Side-chain swaps in a minibinder for a YcnI-like protein

The target was a YcnI-like domain-containing protein from Gammaproteobacteria.

Target sequence: MKDQLSNPLSTCFATGLVIALFSGAAHAHVSVSSDTAFSASRYEIKLTVPHGCEDSDTYRVEVQIPASLSSVRPMDSLFGKAEPIMNDAGDAIEKIVWNKSAADVLVEDSHYYEFAIRAKLPEAEFVTLYLPTIQYCRDKSGNELQSEWVGMGSHDDHGASGDEAPAPSFMIFPKRFPGWNKYTAADHLHDMSIFSDAEIVWSGSSAYSPNPTTLEMIQGDADSVVLEQLHPGMEFWVKY

Starting binder sequence: MDIDEILNALSEDPEEMMEAVMEALEGKDDDEQLEILKEIEKRLDEREDESESIEQFKRMLKWLILILEFQMEER

Modelled complex:
């Protein structure tokens, strides 16, 4: 079932799919566009840079690497050779930089770019990892601009007091098998859409399903309670 | 764990009782799960126990059965 729902056409539909991916030019986020990340697995982090800074082309991207990742291996990009920068102890990659030569900087913002990193994920369940990213752009006159994709967490309103640009991120999911799986929420899980691959999520006397018809059935019964979030320490069951 | 073991280990906490049921469902296919759930429901009805915890446990079983039946019919 997952393959059918994840095909580029079905999410979106057909030629309109490309338009939906960019949702209009207003979405400028550097983001992670990889497959589902599983606990303790080898994983490829794909970062997409959908456009430059205002009308200027991207020439350099700096990505902070969470310390919990191990065996980190950056991929060279169309910018050229990836530059890993080690931590102070010299035993782990702390940051990766992709930088293109001045000769390759485009006249204006007309391209999107992709960068990739392979790493071993930590053993973790329902944990979001952030990769704070600084994007540097340059116009043809040599004026430099940058965008900082460094926002992390939580219930910030974005726009009042902190960074409005969220860092690229992804959630690590526990390993799972078909049928029922039991988990404990380590952190507050506000967004039940993380269970889009599940059939049922069950905790106590509450349930959730990503299937719209099943969810409507749960919502419509006066004796039932929709599971809308999971608090730290809650035990719950997920049927895949 | 079989149904007799679940019924012999009933507690005063509906969530603990449901936990034992969920453990019994692990590794079973959908038809087996439904048969187990319906048999537990049937045996609880026969016991004539009207305690609040048993009634809540029955409601949780009924809900799970309905959801599973609905999803099996969609396949």
């Amino acid at each position: 079932m997952k393959d059918q729902l994840s095909n580029p056409l079905s999410t979106c539909f057909a030629t309109g799919l490309v338009i939906a991916l960019f949702s209009g030019a207003a979405h400028a986020h550097v983001s992670v566009s990889s497959d589902t990340a599983f606990s303790a697995s080898r994983y490829e982090i794909k970062l997409t840079v959908p456009h430059g800074c205002e009308d200027s082309d991207t020439y350099r991207v700096e990505v902070q690497i969470p310390a919990s990742l191990s065996s980190v291996r950056p991929m060279d990009s169309l910018f050229g050779k990836a530059e890993p920068i080690m931590n102070d102890a010299g035993d782990a990659i702390e940051k990766i930089v992709w930088n293109k030569s001045a000769a390759d900087v485009l006249v204006e913002d007309s391209h999107y770019y992709e960068f990739a990193i392979r790493a071993k994920l930590p053993e973790a369940e329902f944990v979001t990892l952030y990769l704070p990213t600084i994007q540097y752009c340059r116009d043809k006159s040599g004026n430099e601009l940058q965008s900082e994709w460094v926002g992390m967490g939580s219930h910030d309103d974005h726009g009042a007091s902190g960074d409005e640009a969220p860092a690229p991120s992804f959630m690590i999911f526990p390993k799972r098998f078909p049928g029922w799986n039991k988990y404990t929420a380590a952190d507050h899980l506000h967004d039940m859409s993380i269970f889009s691959d599940a059939e049922i999520v069950w905790s106590g006397s509450s349930a959730y399903s990503p299937n719209p018809t099943t969810l409507e059935m749960i919502q419509g019964d006066a004796d039932s309670v929709v599971l809308e979030q999971l608090h730290p320490g809650m035990e719950f069951w997920v049927k895949y | 764990m079989d149904i007799d073991e679940i019924l012999n280990a009933l507690s005063e906490d509906p969530e603990e009782m449901m936990e034992a049921v969920m453990e019994a469902l692990e590794g079973k296919d959908d038809d087996e799960q439904l048969e187990i759930l319906k048999e537990i429901e049937k045996r609880l009805d026969e016991r004539e126990d009207e305690s609040e915890s048993i009634e809540q446990f029955k409601r949780m079983l009924k809900w799970l059965i309905l959801i599973l039946e609905f999803q099996m019919e969609e396949r």

Every structure and outcome here reflects how a prediction model saw the interface, and none was measured in a lab.

Candidate 1. The swap p.Leu68Ala trimmed a leucine in the binder's fourth helix that rested against the target's Lys239. It rendered the binder far less potent in the prediction, so the starting sequence remained the working design. The model could not place the variant reliably, but alanine may have been too short to fill the space beside the lysine.

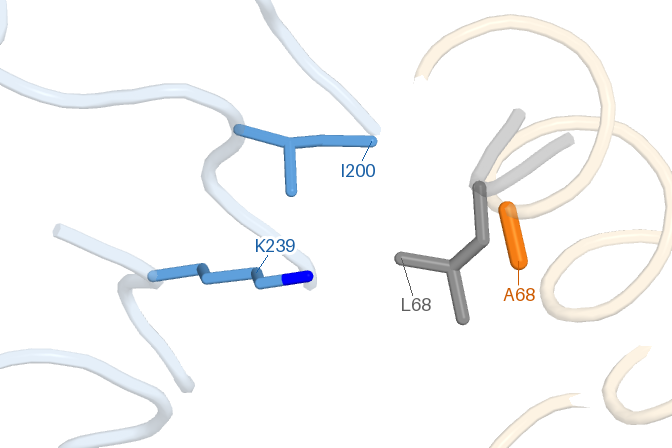
The p.Leu68Ala swap, with the old side chain in gray, the new one in orange, and target residues Ile200 and Lys239 in blue. In every panel, a dashed line is a polar contact in that particular model; the text counts only contacts that most of the models share.

Candidate 2. In the second helix, p.Glu15Tyr put an aromatic ring where a glutamate lay against the target's Gly204. For this binder, the swap was predicted to hinder binding and was dropped. No dependable pose emerged, so a preference for glutamate's charge or flexible shape beside this target loop was only a guess.

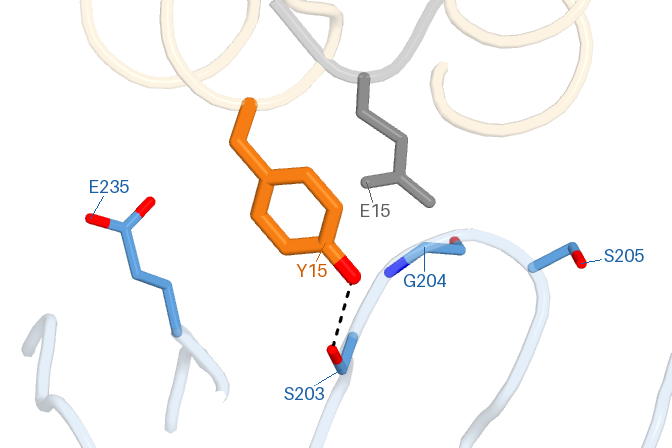
The p.Glu15Tyr swap with target residues Ser203, Gly204, Ser205 and Glu235.

Candidate 3. The swap p.Gln71His replaced a fourth-helix glutamine that hydrogen-bonded to the target's Glu199 backbone and touched its Ile200. Per the model, binding moved neither up nor down to any real degree, and glutamine stayed. Histidine leaned on the target's Glu199 and hydrogen-bonded to its Thr214, apparently trading one polar contact for another.

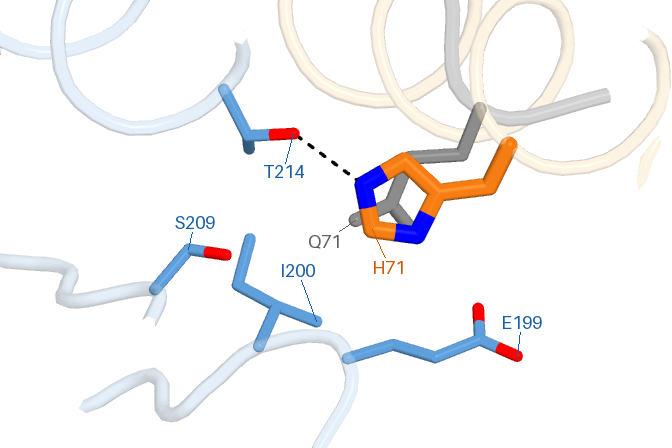
The p.Gln71His swap with target residues Glu199, Ile200, Ser209 and Thr214.

Candidate 4. With p.Glu19Lys, a second-helix charge was reversed. The glutamate had formed a salt bridge with the target's Lys182 and a hydrogen bond with its Trp237, while sitting near its similarly charged Glu235. Binding was expected to decrease relative to the working design, which was retained. Lysine paired with the target's Glu235 but lost both original partners, suggesting that those mattered more.

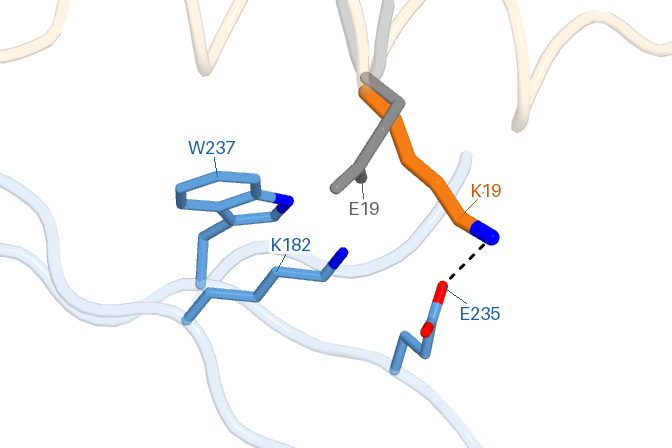
The p.Glu19Lys swap with target residues Lys182, Glu235 and Trp237.

Candidate 5. The swap p.Met22Glu introduced an acid where a second-helix methionine nestled against the target's Trp180 and Trp237. It left the binder much less potent in the model and was discarded. There was no trustworthy structure to inspect, but pulling a carboxylate out of water to sit against aromatic rings was probably costly.

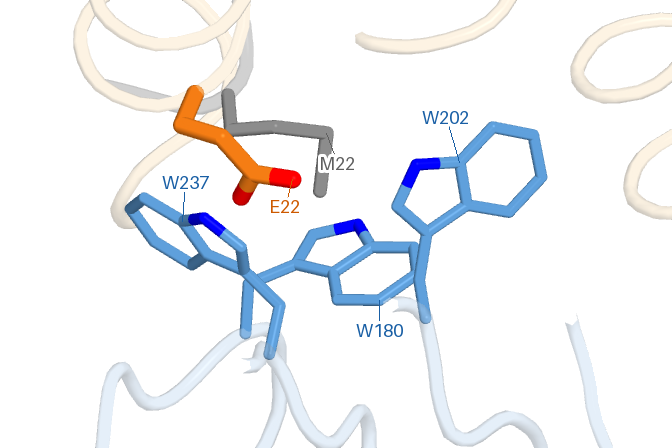
The p.Met22Glu variant laid onto the earlier design's pose, with target residues Trp180, Trp202 and Trp237.

Candidate 6. One position along, p.Glu23Gln removed the charge from a glutamate lying against the target's Trp237. The swap was predicted to be roughly binding-neutral and was not kept. Glutamine touched the same ring, so this contact seemed to depend more on shape than on charge.

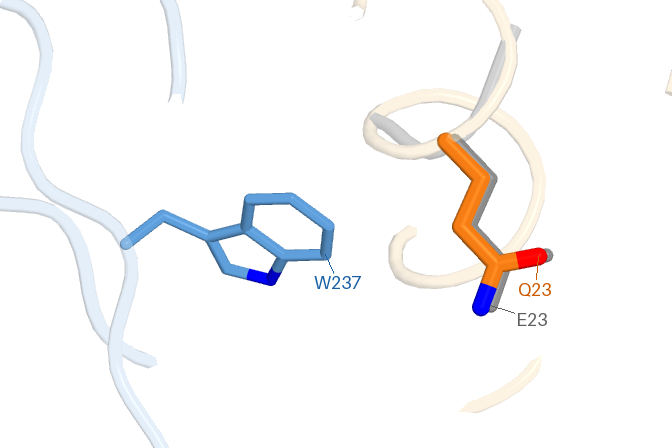
The p.Glu23Gln swap with target residue Trp237.

Candidate 7. The swap p.Glu15Asn put a shorter, neutral side chain in place of the glutamate touching the target's Gly204. Modelled binding moved downward, and glutamate stayed. Asparagine only grazed the target's Gly204 and Ser205, although the binder's Met22 and Ile67 gained contacts elsewhere. Like tyrosine, it lacked glutamate's combination of charge and flexible reach, which might explain both results.

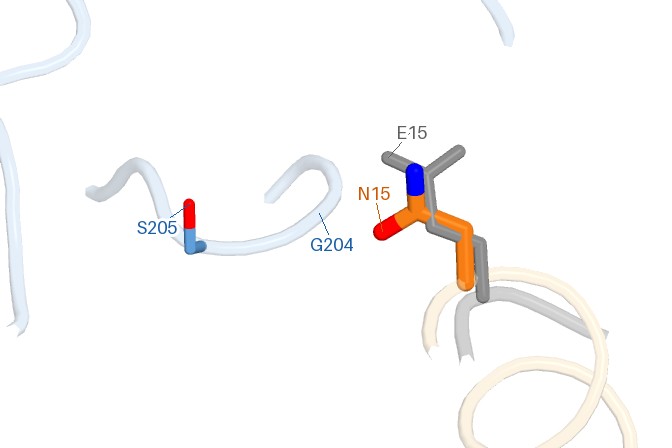
The p.Glu15Asn swap with target residues Gly204 and Ser205.

Candidate 8. With p.Glu19Asp, the acid that engaged the target's Lys182 and Trp237 became one carbon shorter. Binding was expected to increase, and this became the working design. Aspartate preserved the salt bridge and hydrogen bond, still near the target's Glu235, while the binder's Gln71 gained contact with the target's Thr214. A less flexible side chain may have paid a smaller price for being held in place.

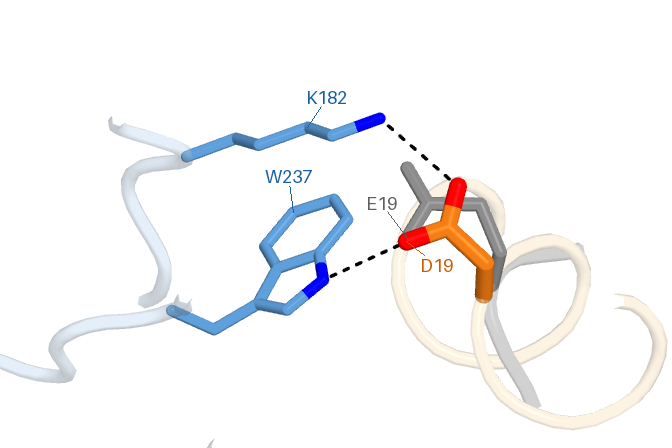
The p.Glu19Asp swap with target residues Lys182 and Trp237.

Candidate 9. At the binder's C-terminus, p.Arg75Lys replaced an arginine that formed a salt bridge with the target's Glu199 and lay near its Lys239. The swap made the binder neither noticeably more nor less potent in the prediction, so arginine remained. Lysine lost the bridge and stayed near the positive charge, suggesting that this terminal ion pair contributed little.

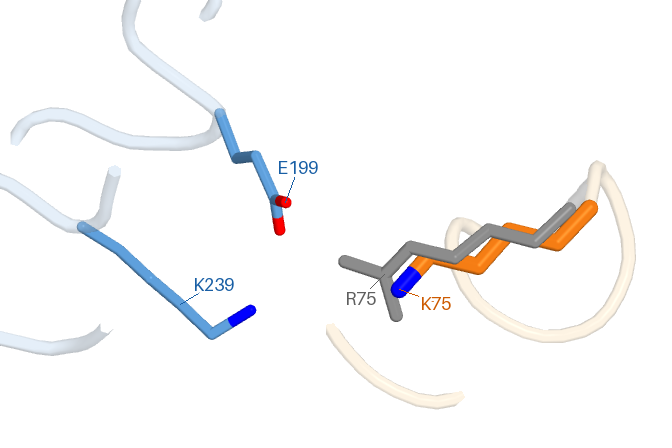
The p.Arg75Lys swap with target residues Glu199 and Lys239.

Candidate 10. The swap p.Gln71Glu put an acid in place of the glutamine that bonded to the target's Glu199 backbone and touched its Ile200 and Thr214. It was computed to be about binding-neutral and was set aside. Glutamate hydrogen-bonded to the target's Ser209 and Thr214, but gave up the backbone bond and brought a like charge near its Glu199. The binder's Met60 also lost touch with the target's Gly204. Gains and losses plausibly cancelled.

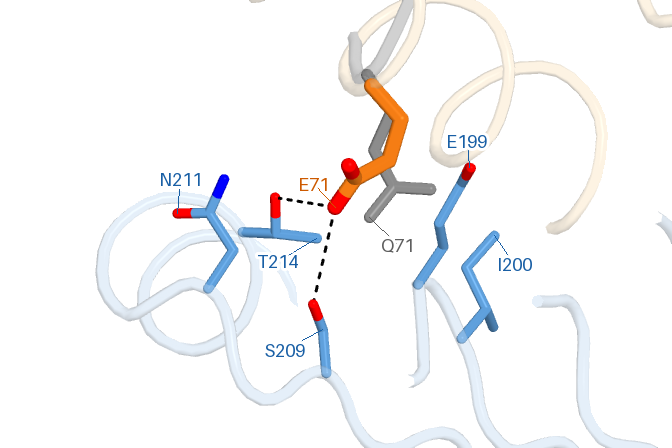
The p.Gln71Glu swap with target residues Glu199, Ile200, Ser209, Asn211 and Thr214.

Candidate 11. In the loop after the second helix, p.Glu26Asp shortened a glutamate that rested on the target's Trp237. Per the model, binding moved sharply downward, and the swap was rejected. Aspartate merely brushed the target's Phe177. The binder's Glu23 also lost its contacts with the target's Lys182 and Trp237, and the binder's Leu25 came away from the target's Trp180. With the charge unchanged, the longer side chain seemed necessary to keep this stretch seated.

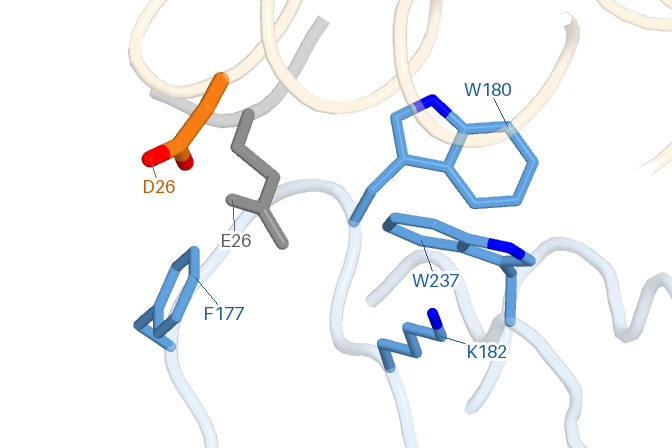
The p.Glu26Asp swap with target residues Phe177, Trp180, Lys182 and Trp237.

Candidate 12. The pair p.Asp30Ser/p.Met60Leu changed a third-helix aspartate that formed a salt bridge with the target's Lys239 and a fourth-helix methionine that lay against the target's Gly204 and Ser205. Together they were predicted to hinder binding, and neither was kept. Serine scarcely reached the lysine, leucine retained only the contact with the target's Ser205, and the binder's Met22 picked up the target's Trp202. The missing salt bridge was a plausible cause, but neither swap was tested alone.

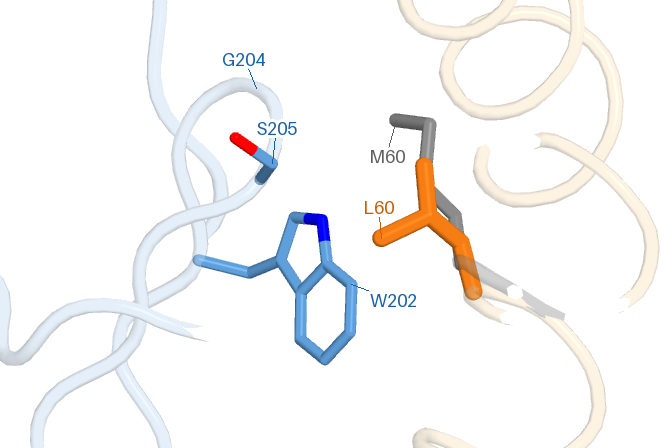
The p.Met60Leu swap with target residues Trp202, Gly204 and Ser205.

Candidate 13. Both swaps in p.Trp63Phe/p.Leu68Gln fell in the fourth helix. The tryptophan had touched the target's Trp202, Ile218, Asp221 and Ser224, and the leucine its Ile200 and Lys239. Binding was expected to rise, and both swaps entered the working design. Phenylalanine covered much the same patch, exchanging the target's Ser224 for its Met217, while glutamine just skimmed its Lys239. The binder's Glu15 and Gln33 gained hydrogen bonds to the target's Ser205 backbone and Lys239, respectively, and the binder's Arg59 met the target's Asp223. Some packing by the binder's Met60, Ile67 and Phe70 was lost. The interface may have settled into a better fit, with glutamine supplying bulk that alanine had lacked, though neither swap could be credited alone.

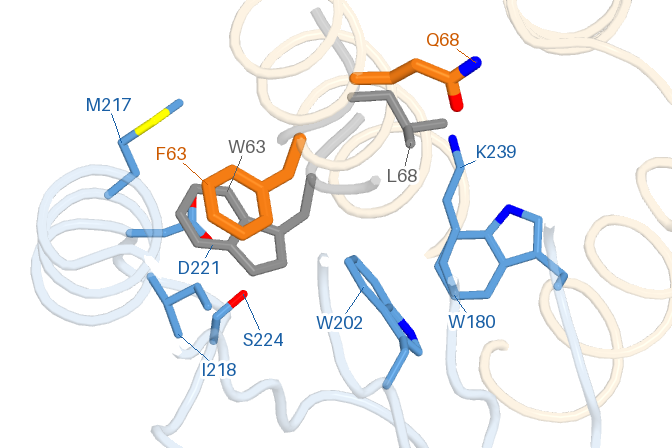
The p.Trp63Phe/p.Leu68Gln swaps with target residues Trp180, Trp202, Met217, Ile218, Asp221, Ser224 and Lys239.

Candidate 14. The swap p.Met22Ile put a branched side chain where methionine met the target's Trp180 and Trp237. It rendered the binder more potent in the prediction and was carried forward. Isoleucine touched both rings and the target's Trp202 as well. Elsewhere, the binder's Glu15 settled against the target's Ser205, and the binder's Glu23 lost its salt bridge to the target's Lys182. A stiffer hydrophobic group probably fitted the aromatic cluster more snugly.

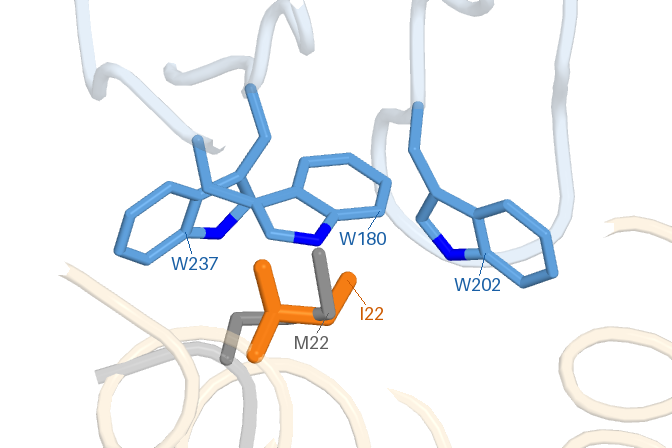
The p.Met22Ile swap with target residues Trp180, Trp202 and Trp237.

Candidate 15. In the first helix, p.Ile3Val shortened an isoleucine that had no lasting contact with the target. The swap was modelled as essentially binding-neutral and was not adopted. Valine also stayed clear of the target, which likely explained the result.

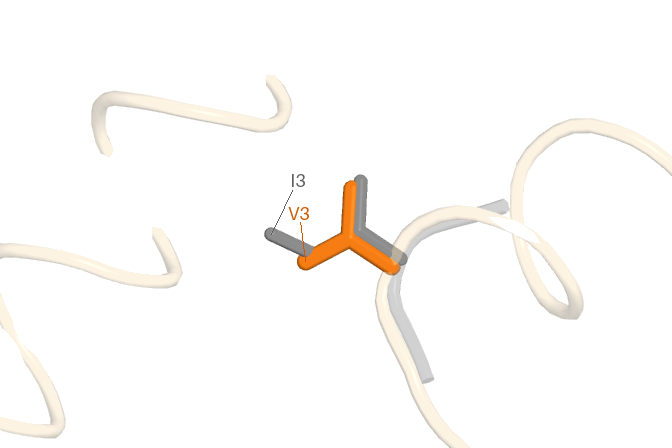
The p.Ile3Val swap, with no target residue near enough to be drawn.

The best design overall was candidate 14, which carried p.Glu19Asp/p.Met22Ile/p.Trp63Phe/p.Leu68Gln. It was predicted to bind far better than the starting design, and its interface was modelled with confidence.

Final binder sequence: MDIDEILNALSEDPEEMMDAVIEALEGKDDDEQLEILKEIEKRLDEREDESESIEQFKRMLKFLILIQEFQMEER

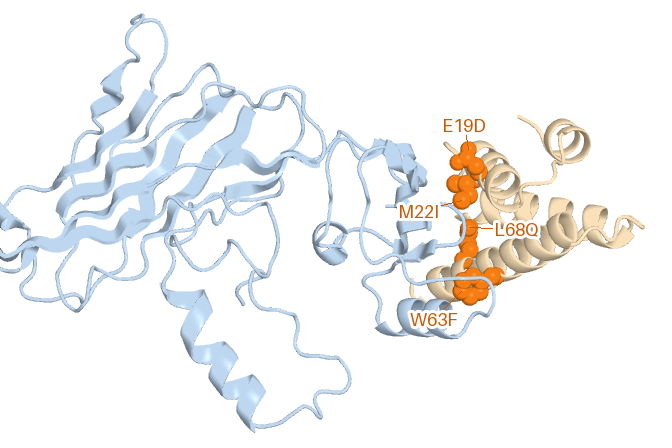
The final complex, with the target in pale blue, the binder in pale orange, and side chains that differ from the start as orange spheres.

The predictions favored a binder that covered the target's Trp180, Trp202 and Trp237 with hydrophobic side chains: isoleucine at binder position 22, supported by Met18, Leu25 and Leu64. The binder's Phe63, Leu66, Ile67 and Phe70 lined the target helix bearing Thr213, Thr214, Met217 and Ile218. Phenylalanine at binder position 63 was tested only alongside glutamine at 68, which hydrogen-bonded to the target's Lys239 in the final model.

Around that core, the model preferred binder acids of particular lengths: aspartate at 19 for the target's Lys182 and Trp237, glutamate at 26 for the same tryptophan, glutamate at 15 for the target's Gly204 and Ser205, and possibly aspartate at 30 for its Lys239. Binder positions 3, 23, 71 and 75 tolerated the swaps tried. The predictions argued against an acid at binder position 22, a positive charge at 19, tyrosine or asparagine at 15, a shorter acid at 26, and alanine at 68.